# Fitting a minibinder to the edge of Hfq

A tryptophan sits on a strand of the cyanobacterial RNA-binding protein Hfq, where both a strand and a helix of a 93-residue minibinder meet it. Hfq is the target here. None of these binders has been made or tested, so every structure and every effect on binding is a computed prediction.

Target sequence: MTEFQTGTPSVRQIQGFIKEATEVELKLITNDLLIGRIRWQDQDCLCFLDEADQPIIIWHHAIAYIKPKNGAGGNRSLQVFESHEVMSAE

Starting binder: SEEEIEEIVRRMLERYLRRRGKRGVRVRARVRHDLLEIVMRGPRGRLTVVGPLDPLIEEFAYVEAEEVPELEELSPIVRKQFEIIYELIDMTL

Backbone model:
């Protein structure tokens, strides 16, 4: 994706999740919690595979945060992303 | 209203499914707070999409469900959303 901007930390972290097939918790801005993996992303959305391997296409601004489910006891806050808090720092 | 947006979206997707010859596909659209949730189930697969509601509220404020717009009539933001969904329909359903 030559037009896809990869300079922000959240984009790089999500690409890492995709590459390693990391199991994540994805929280929607509605407070719904999804558990699964991220298959791909582009500038506008990502493809999330739920526990039944069903694809769910989720727009980025519909996401409150993403964090690894089973990484180091969930204490890797670098991978937890609250979009409005992190984006305001960037 | 939310029900009108659900109906407009459903009709646009059903129109595209018909134009692409996708038979036996059931479409559900549901507003949940600030999101639109779309589920399409067909004989070849299922596609779920979760996207923002707000752009659709403005886009469809004056649209009648019986006269849903063509893709080319949509604003760039909403048009891109439907283009992505249509491509996924082609690949999945």
């Amino acid at each position: 994706m030559t037009e896809f901007q990869t300079g922000t930390p959240s984009v790089r972290q999500i690409q890492g999740f995709i590459k390693e097939a990391t199991e994540v918790e994805l929280k929607l801005i509605t407070n719904d919690l999804l558990i699964g993996r991220i298959r791909w992303q582009d500038q506008d959305c990502l493809c999330f595979l739920d526990e039944a391997d069903q694809p769910i296409i989720i727009w980025h601004h519909a996401i409150a945060y993403i964090k690894p489910k089973n990484g180091a006891g969930g204490n890797r806050s670098l991978q937890v992303f609250e979009s409005h808090e992190v984006m305001s720092a960037e | 209203s939310e029900e009108e947006i659900e109906e407009i979206v459903r009709r646009m997707l059903e129109r595209y499914l018909r134009r692409r010859g996708k038979r036996g596909v059931r479409v559900r659209a549901r507003v949940r707070h600030d999101l639109l949730e779309i589920v399409m189930r067909g004989p070849r697969g299922r596609l779920t999409v979760v996207g923002p509601l707000d752009p659709l509220i403005e886009e469809f404020a004056y649209v009648e469900a019986e006269e849903v717009p063509e893709l080319e009539e949509l604003s760039p933001i909403v048009r891109k959303q439907f283009e992505i969904i249509y491509e996924l329909i082609d690949m999945t359903l």

That tryptophan is Trp59. The binder's strand 3 pairs with the target through backbone hydrogen bonds to Ile57 and Trp59, while its helix 3 lies over their side chains and reaches target Asp44. Each round makes one or more swaps in the reference, meaning the best design so far, and is compared with it.

## The loop around target Thr30

Round 1. Binder Leu35, on strand 2, nestles against target Leu28, Ile29, Thr30 and Ala62. What does L35Y do?

Prediction: The predicted effect is negative, and leucine stays. The variant cannot be placed on the target reliably, so its contacts are unknown. Tyrosine's long, polar-tipped ring may fit poorly in a space that accommodates leucine.

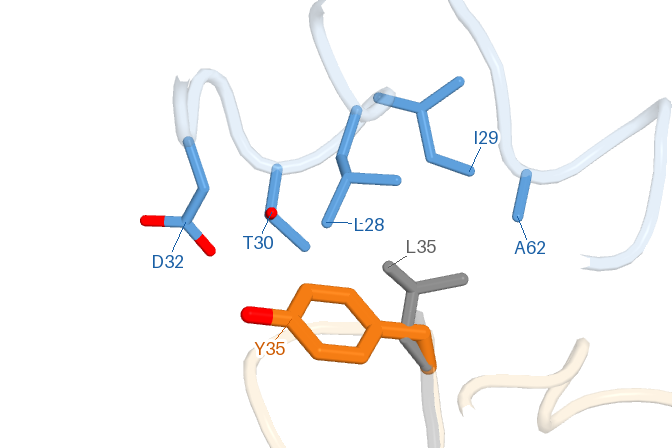
L35Y laid onto the earlier pose, with the old side chain gray, the new one orange, and target Leu28, Ile29, Thr30, Asp32 and Ala62 blue. Here and below, any dashes link polar atoms that lie close in one sampled model; the text goes by what most predictions agree on, which may be fewer bonds.

Round 2. His33, in a binder loop, rests against target Thr30, and Gly51 on strand 3 just grazes target Trp59. How does H33N+G51Y fare?

Prediction: Predicted affinity falls, and neither swap is kept. No dependable pose emerges. Asparagine may cover Thr30 less well, or tyrosine may crowd Trp59, but this round cannot separate the two.

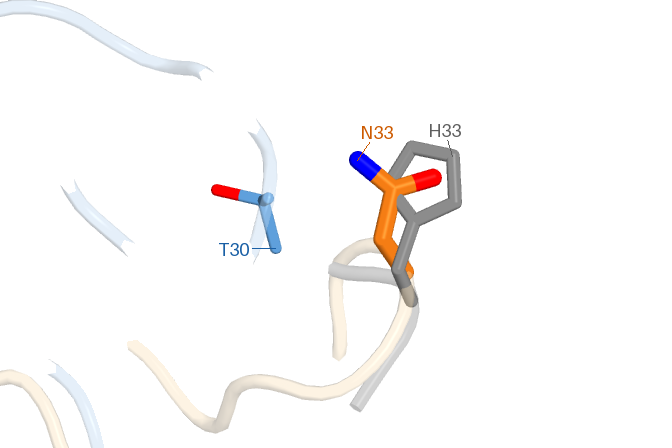
H33N beside target Thr30.

Round 3. Binder Arg46, on strand 3, only brushes target Gln54. What if it changes along with His33, the neighbour of target Thr30, in H33N+R46L?

Prediction: The pair has a negative predicted effect, leaving the starting design as the reference. The pose is again uncertain. Losing histidine could be a cause shared with the previous round, though H33N is never tried alone.

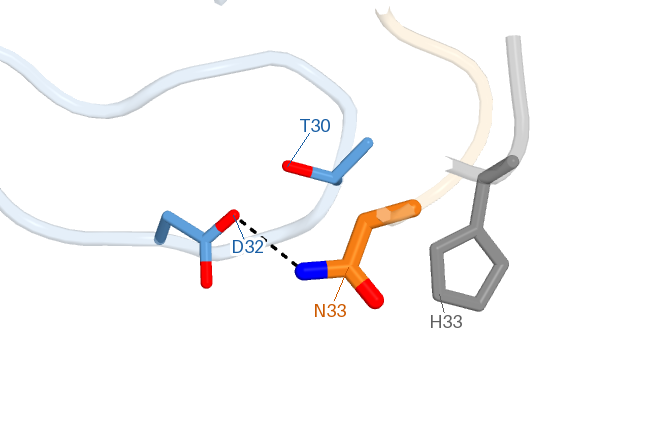
H33N with target Thr30 and Asp32.

## Helix 3 against target Asp44 and Trp40

Round 4. Binder Glu37, on strand 2, has no lasting contact with the target. Lys80, on helix 3, leans on target Asp44 and forms a salt bridge with it. What follows from E37V+K80R?

Prediction: Predicted affinity rises sharply, and both swaps enter the reference. Arg80 keeps the bridge to Asp44, while Val37 finds no steady partner. Elsewhere, binder Val50 gains packing with target Leu28 and Ile58, and binder Leu88 with target Trp40. Arginine's broad charged tip may suit the acidic loop, and valine may steady its own strand, but neither swap can claim the gain alone.

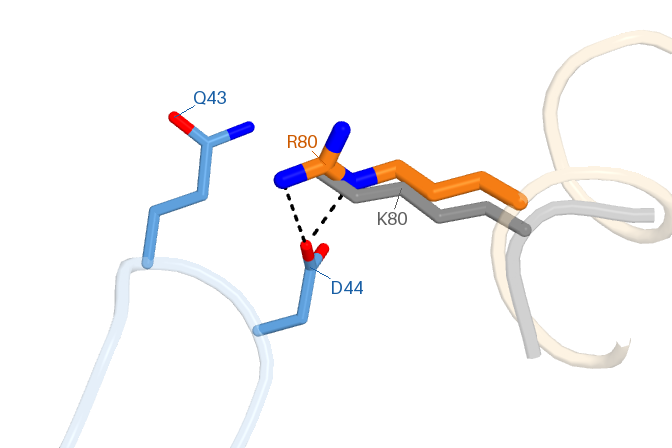
K80R near target Gln43 and Asp44.

Round 5. Farther along helix 3, Leu88 lies against target Trp40 and Ile57. How does this hydrophobic spot respond to L88R?

Prediction: The predicted effect is positive, so Arg88 is carried forward. It touches the same residues, and binder Arg46 gains a salt bridge to target Asp50. Arginine's hydrocarbon stem can plausibly stand in for leucine while its charged end interacts favorably with the tryptophan ring.

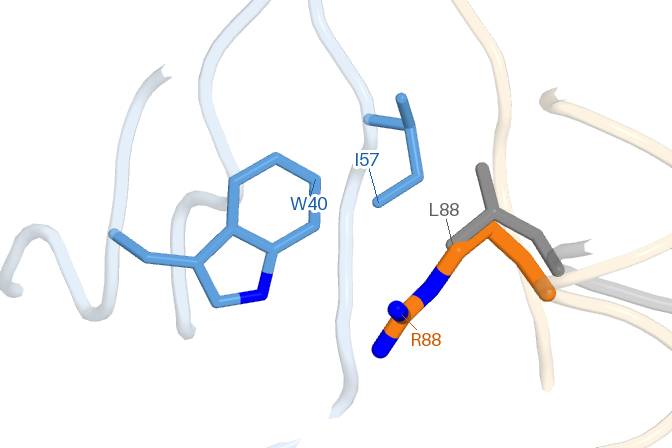
L88R with target Trp40 and Ile57.

## Where strand 3 and helix 3 share the surface

Round 6. Binder Gly51 has no side chain and hardly reaches target Trp59. What comes of G51V?

Prediction: Predicted affinity is about unchanged, and the reference keeps glycine. Val51 meets Trp59 and binder Val49 picks up target Ile57, but the bridge from binder Arg46 to target Asp50 disappears. The gains and the loss may cancel.

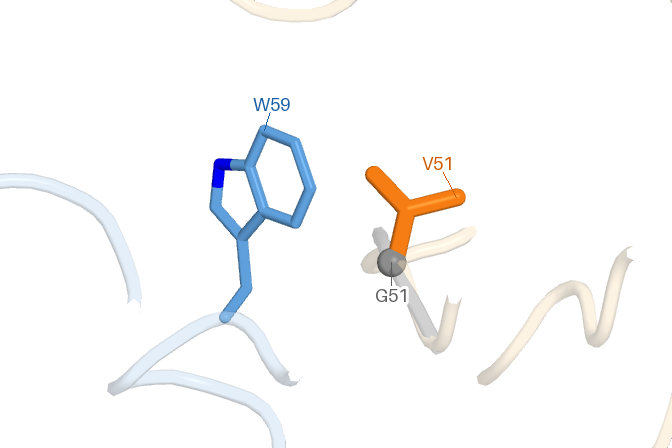
G51V next to target Trp59.

Round 7. Leu47, on strand 3, touches target Pro55, and in the current reference binder Arg80 bridges to target Asp42 as well as Asp44. Which way does L47Y+R80K go?

Prediction: Predicted affinity falls, and the pair is dropped. Tyr47 lies on target Ile57 instead of Pro55, while Lys80 holds Asp44 without Asp42. Lysine's smaller tip may span the acidic loop less well, although the tyrosine could also contribute.

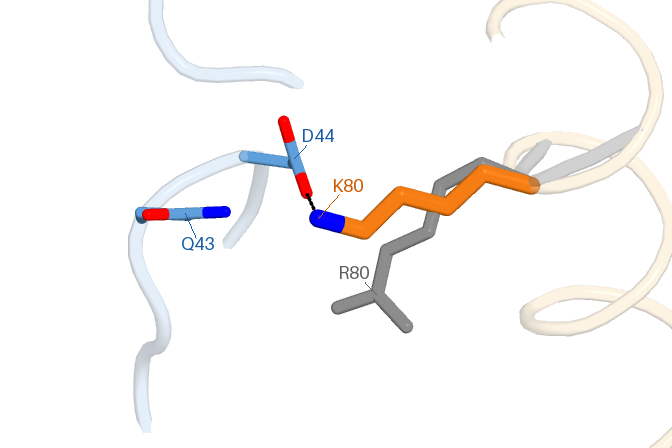
R80K near target Gln43 and Asp44, with the old binder laid onto the new pose.

Round 8. Take the same binder residues, Leu47 on target Pro55 and Arg80 at target Asp42 and Asp44. What about L47V+R80E?

Prediction: The predicted effect is strongly negative, and the reference stands. Val47 touches target Pro55 and Ile57, but Glu80 makes no stable contact. Binder Arg46 also loses target Asp50, and binder Val50 loses target Leu28. Repulsion between glutamate and the aspartates is a likely cause, though the swaps are not separated.

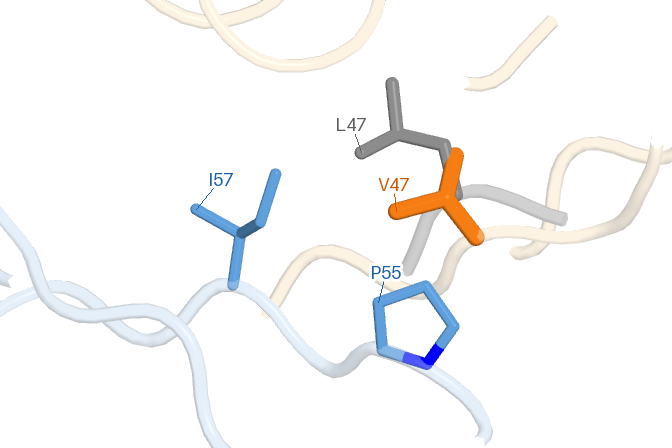
L47V with target Pro55 and Ile57, the old binder overlaid on the new pose.

Round 9. Binder Gly51 still only skims target Trp59. What does G51Y do by itself?

Prediction: Predicted affinity falls steeply, so glycine remains. Tyr51 does reach Trp59, and binder Leu35 gains target Leu28. However, binder Arg46 and Arg80 lose their bridges to target Asp50 and Asp42, respectively. Since valine is tolerated here, the much larger ring may be nudging the binder out of position.

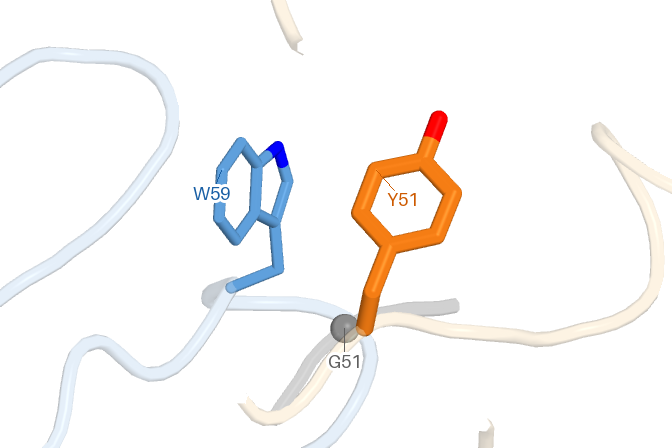
G51Y beside target Trp59, with the old binder placed on the new pose.

Round 10. Binder Arg46 now bridges to target Asp50, rests on target Gln54 and shares a backbone hydrogen bond with it. What is the effect of R46L?

Prediction: The predicted effect is negative, and arginine is retained. Leu46 contacts target His84 instead. Binder Thr48 loses its backbone bond to target Pro55, and binder Val50 parts from target Leu28. Leucine cannot form a salt bridge, which probably leaves this end of the strand less secure.

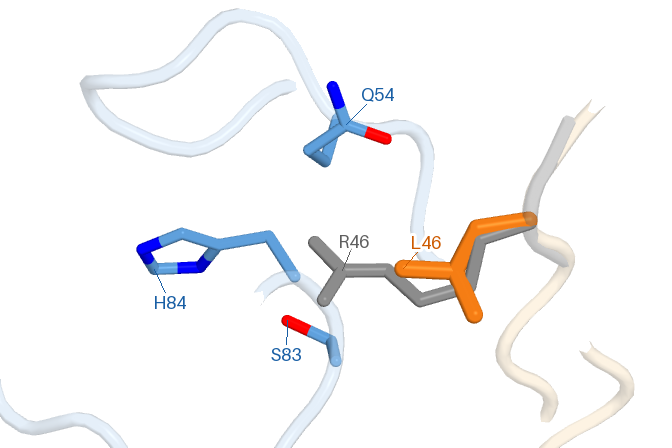
R46L with target Gln54, Ser83 and His84, the old binder superimposed on the new pose.

Round 11. Ile85, on helix 3, makes only glancing contact with target Trp59. How does I85M compare?

Prediction: Predicted affinity holds roughly level, and isoleucine stays. Methionine touches Trp59 just as lightly, suggesting that another sizeable hydrophobic side chain can do the same job.

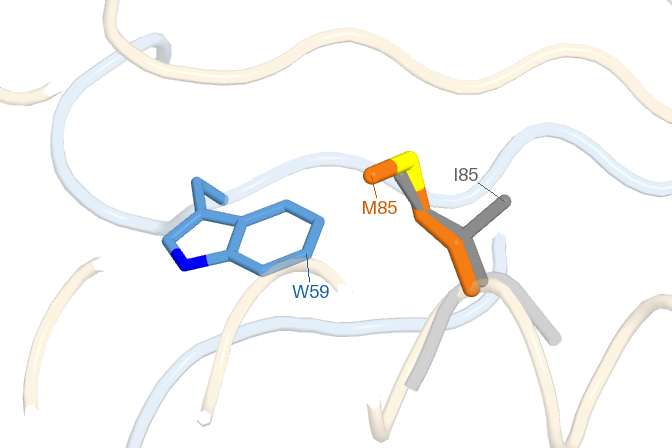
I85M near target Trp59.

Round 12. On the same helix, Phe82 has no consistent target partner, while Arg88 covers target Trp40 and Ile57. Where does F82Y+R88L lead?

Prediction: There is a large fall in predicted affinity, and both swaps are discarded. Tyr82 has no steady partner either, and Leu88 still meets Trp40 and Ile57. The losses lie elsewhere: binder Thr48, Arg80 and Ile84 give up their links to target Pro55, Asp42 and Cys45, respectively. Round 5 suggests that removing arginine is part of the cost, and the added hydroxyl may also disturb the binder's own packing.

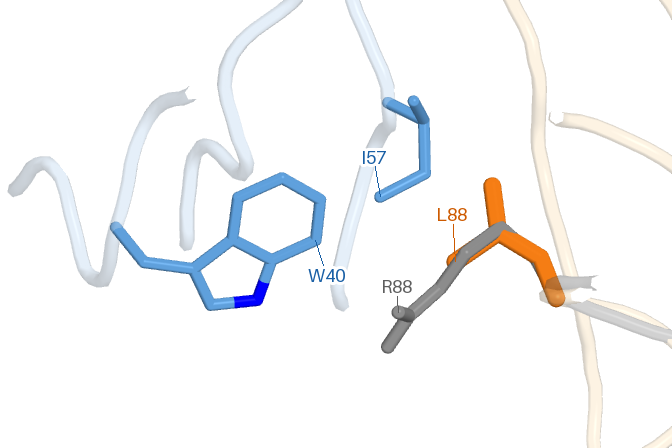
R88L with target Trp40 and Ile57, the old binder laid onto the new pose.

## The side chains of target Ile57 and Trp59

Round 13. Binder Val49, in the paired stretch of strand 3, currently leans on target Trp59. What happens when V49I adds one carbon?

Prediction: Predicted affinity rises, making this variant the reference. Ile49 settles against target Ile57 in place of Trp59. Isoleucine keeps the branching near the backbone that suits a strand, and its extra reach may fill the space more snugly.

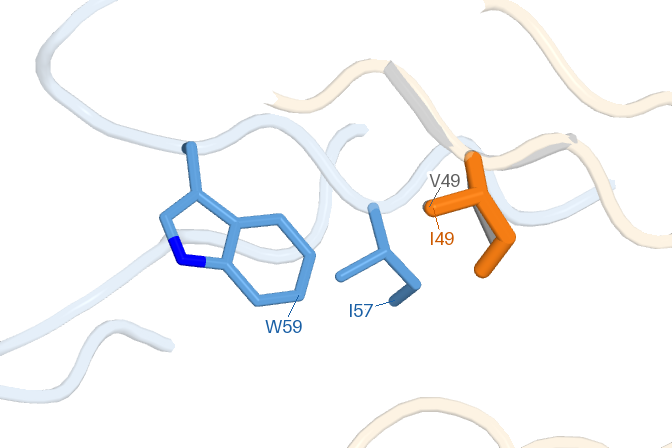
V49I with target Ile57 and Trp59, the old binder overlaid on the new pose.

Round 14. With Ile49 in the binder, Gly51 remains at the fringe of target Trp59. What does G51V do in this setting?

Prediction: The predicted effect is about neutral, and the swap is not adopted. Valine gains contact with Trp59, but binder Arg46 loses its hydrogen bond to target Gln54, and binder Leu47 and Thr92 leave target Pro55. This looks like another even trade.

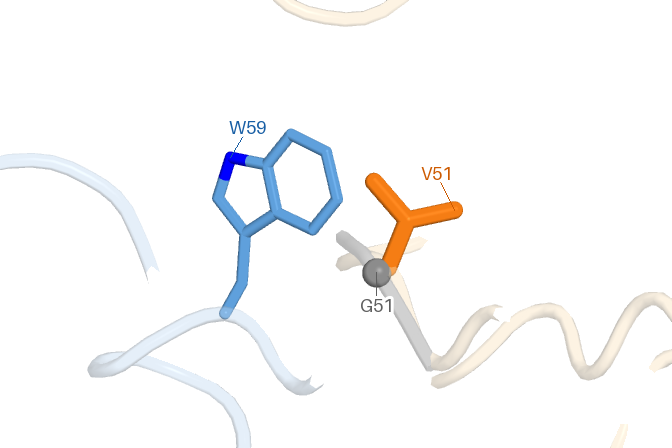
G51V and target Trp59.

Round 15. Binder Ile85 has only a faint contact with target Trp59. How does the smaller, more polar side chain of I85T fare?

Prediction: Its predicted effect is strongly negative, so Ile85 remains. Thr85 has no steady target contact, and the same links to target Gln54 and Pro55 vanish as in round 14. That round is neutral, so these losses do not explain the drop. Because methionine is tolerated, the position may need hydrophobic bulk to support helix 3.

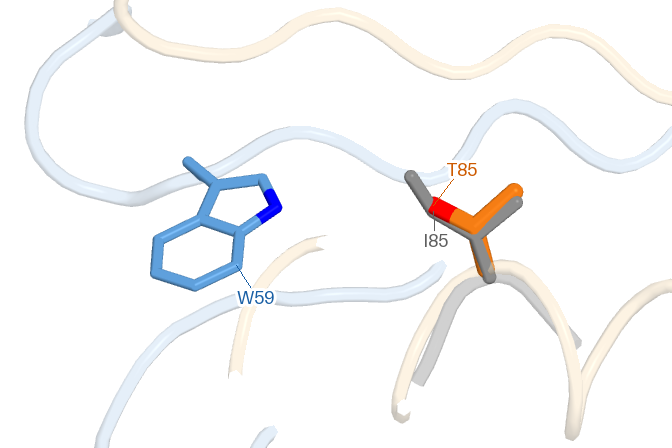
I85T near target Trp59.

Round 16. Binder Ile49 sits against target Ile57. What does an aromatic ring do there, in I49F?

Prediction: Predicted affinity falls a long way, and isoleucine is kept. Phe49 still touches Ile57, and the links to target Gln54 and Pro55 lost in round 14 go again, so contacts alone do not account for the result. The rigid ring is probably too bulky for a space that takes valine or isoleucine.

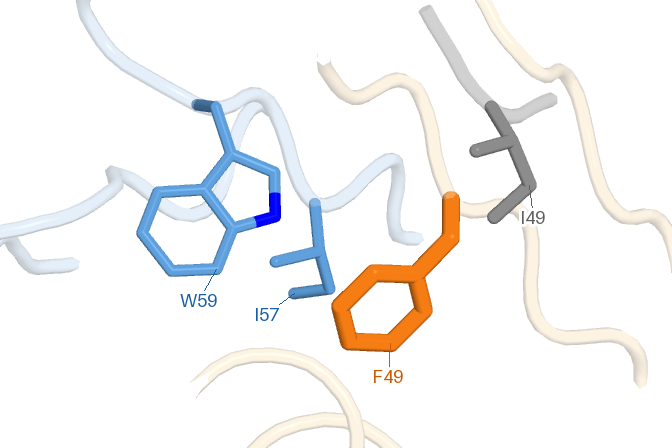
I49F with target Ile57 and Trp59.

## The interface as a whole

The best design overall is the reference from round 13, carrying E37V+V49I+K80R+L88R. Its predicted affinity is far above that of the start, and its interface is modelled with confidence.

Final binder: SEEEIEEIVRRMLERYLRRRGKRGVRVRARVRHDLLVIVMRGPRGRLTIVGPLDPLIEEFAYVEAEEVPELEELSPIVRRQFEIIYERIDMTL

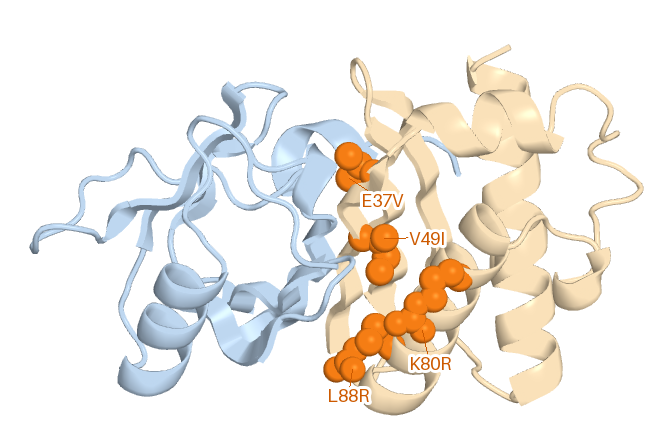
The whole final complex, with the target pale blue, the binder pale orange and the side chains that differ from the start as orange spheres.

The predictions favor a binder that pairs a strand with the target's edge, through backbone bonds from binder Thr48 and Val50 to target Pro55, Ile57 and Trp59. Along that binder strand, they prefer arginine at 46 for target Asp50, isoleucine at 49 for target Ile57, and glycine or valine at 51. Binder Pro52, Gln81 and Ile84 surround target Trp59.

On helix 3, they favor arginine at 88 against target Trp40, isoleucine or methionine at 85, and a positive charge at 80 facing target Asp44. Arginine looks best at 80, though it is only ever changed alongside another swap, arriving together with Val37. Near target Thr30, the best design keeps its Leu35 and His33, with its Arg32 bridging to target Asp32.

The predictions argue against large aromatic rings at binder positions 35, 49 and 51, leucine at 46, threonine at 85 and, most likely, a negative charge at 80.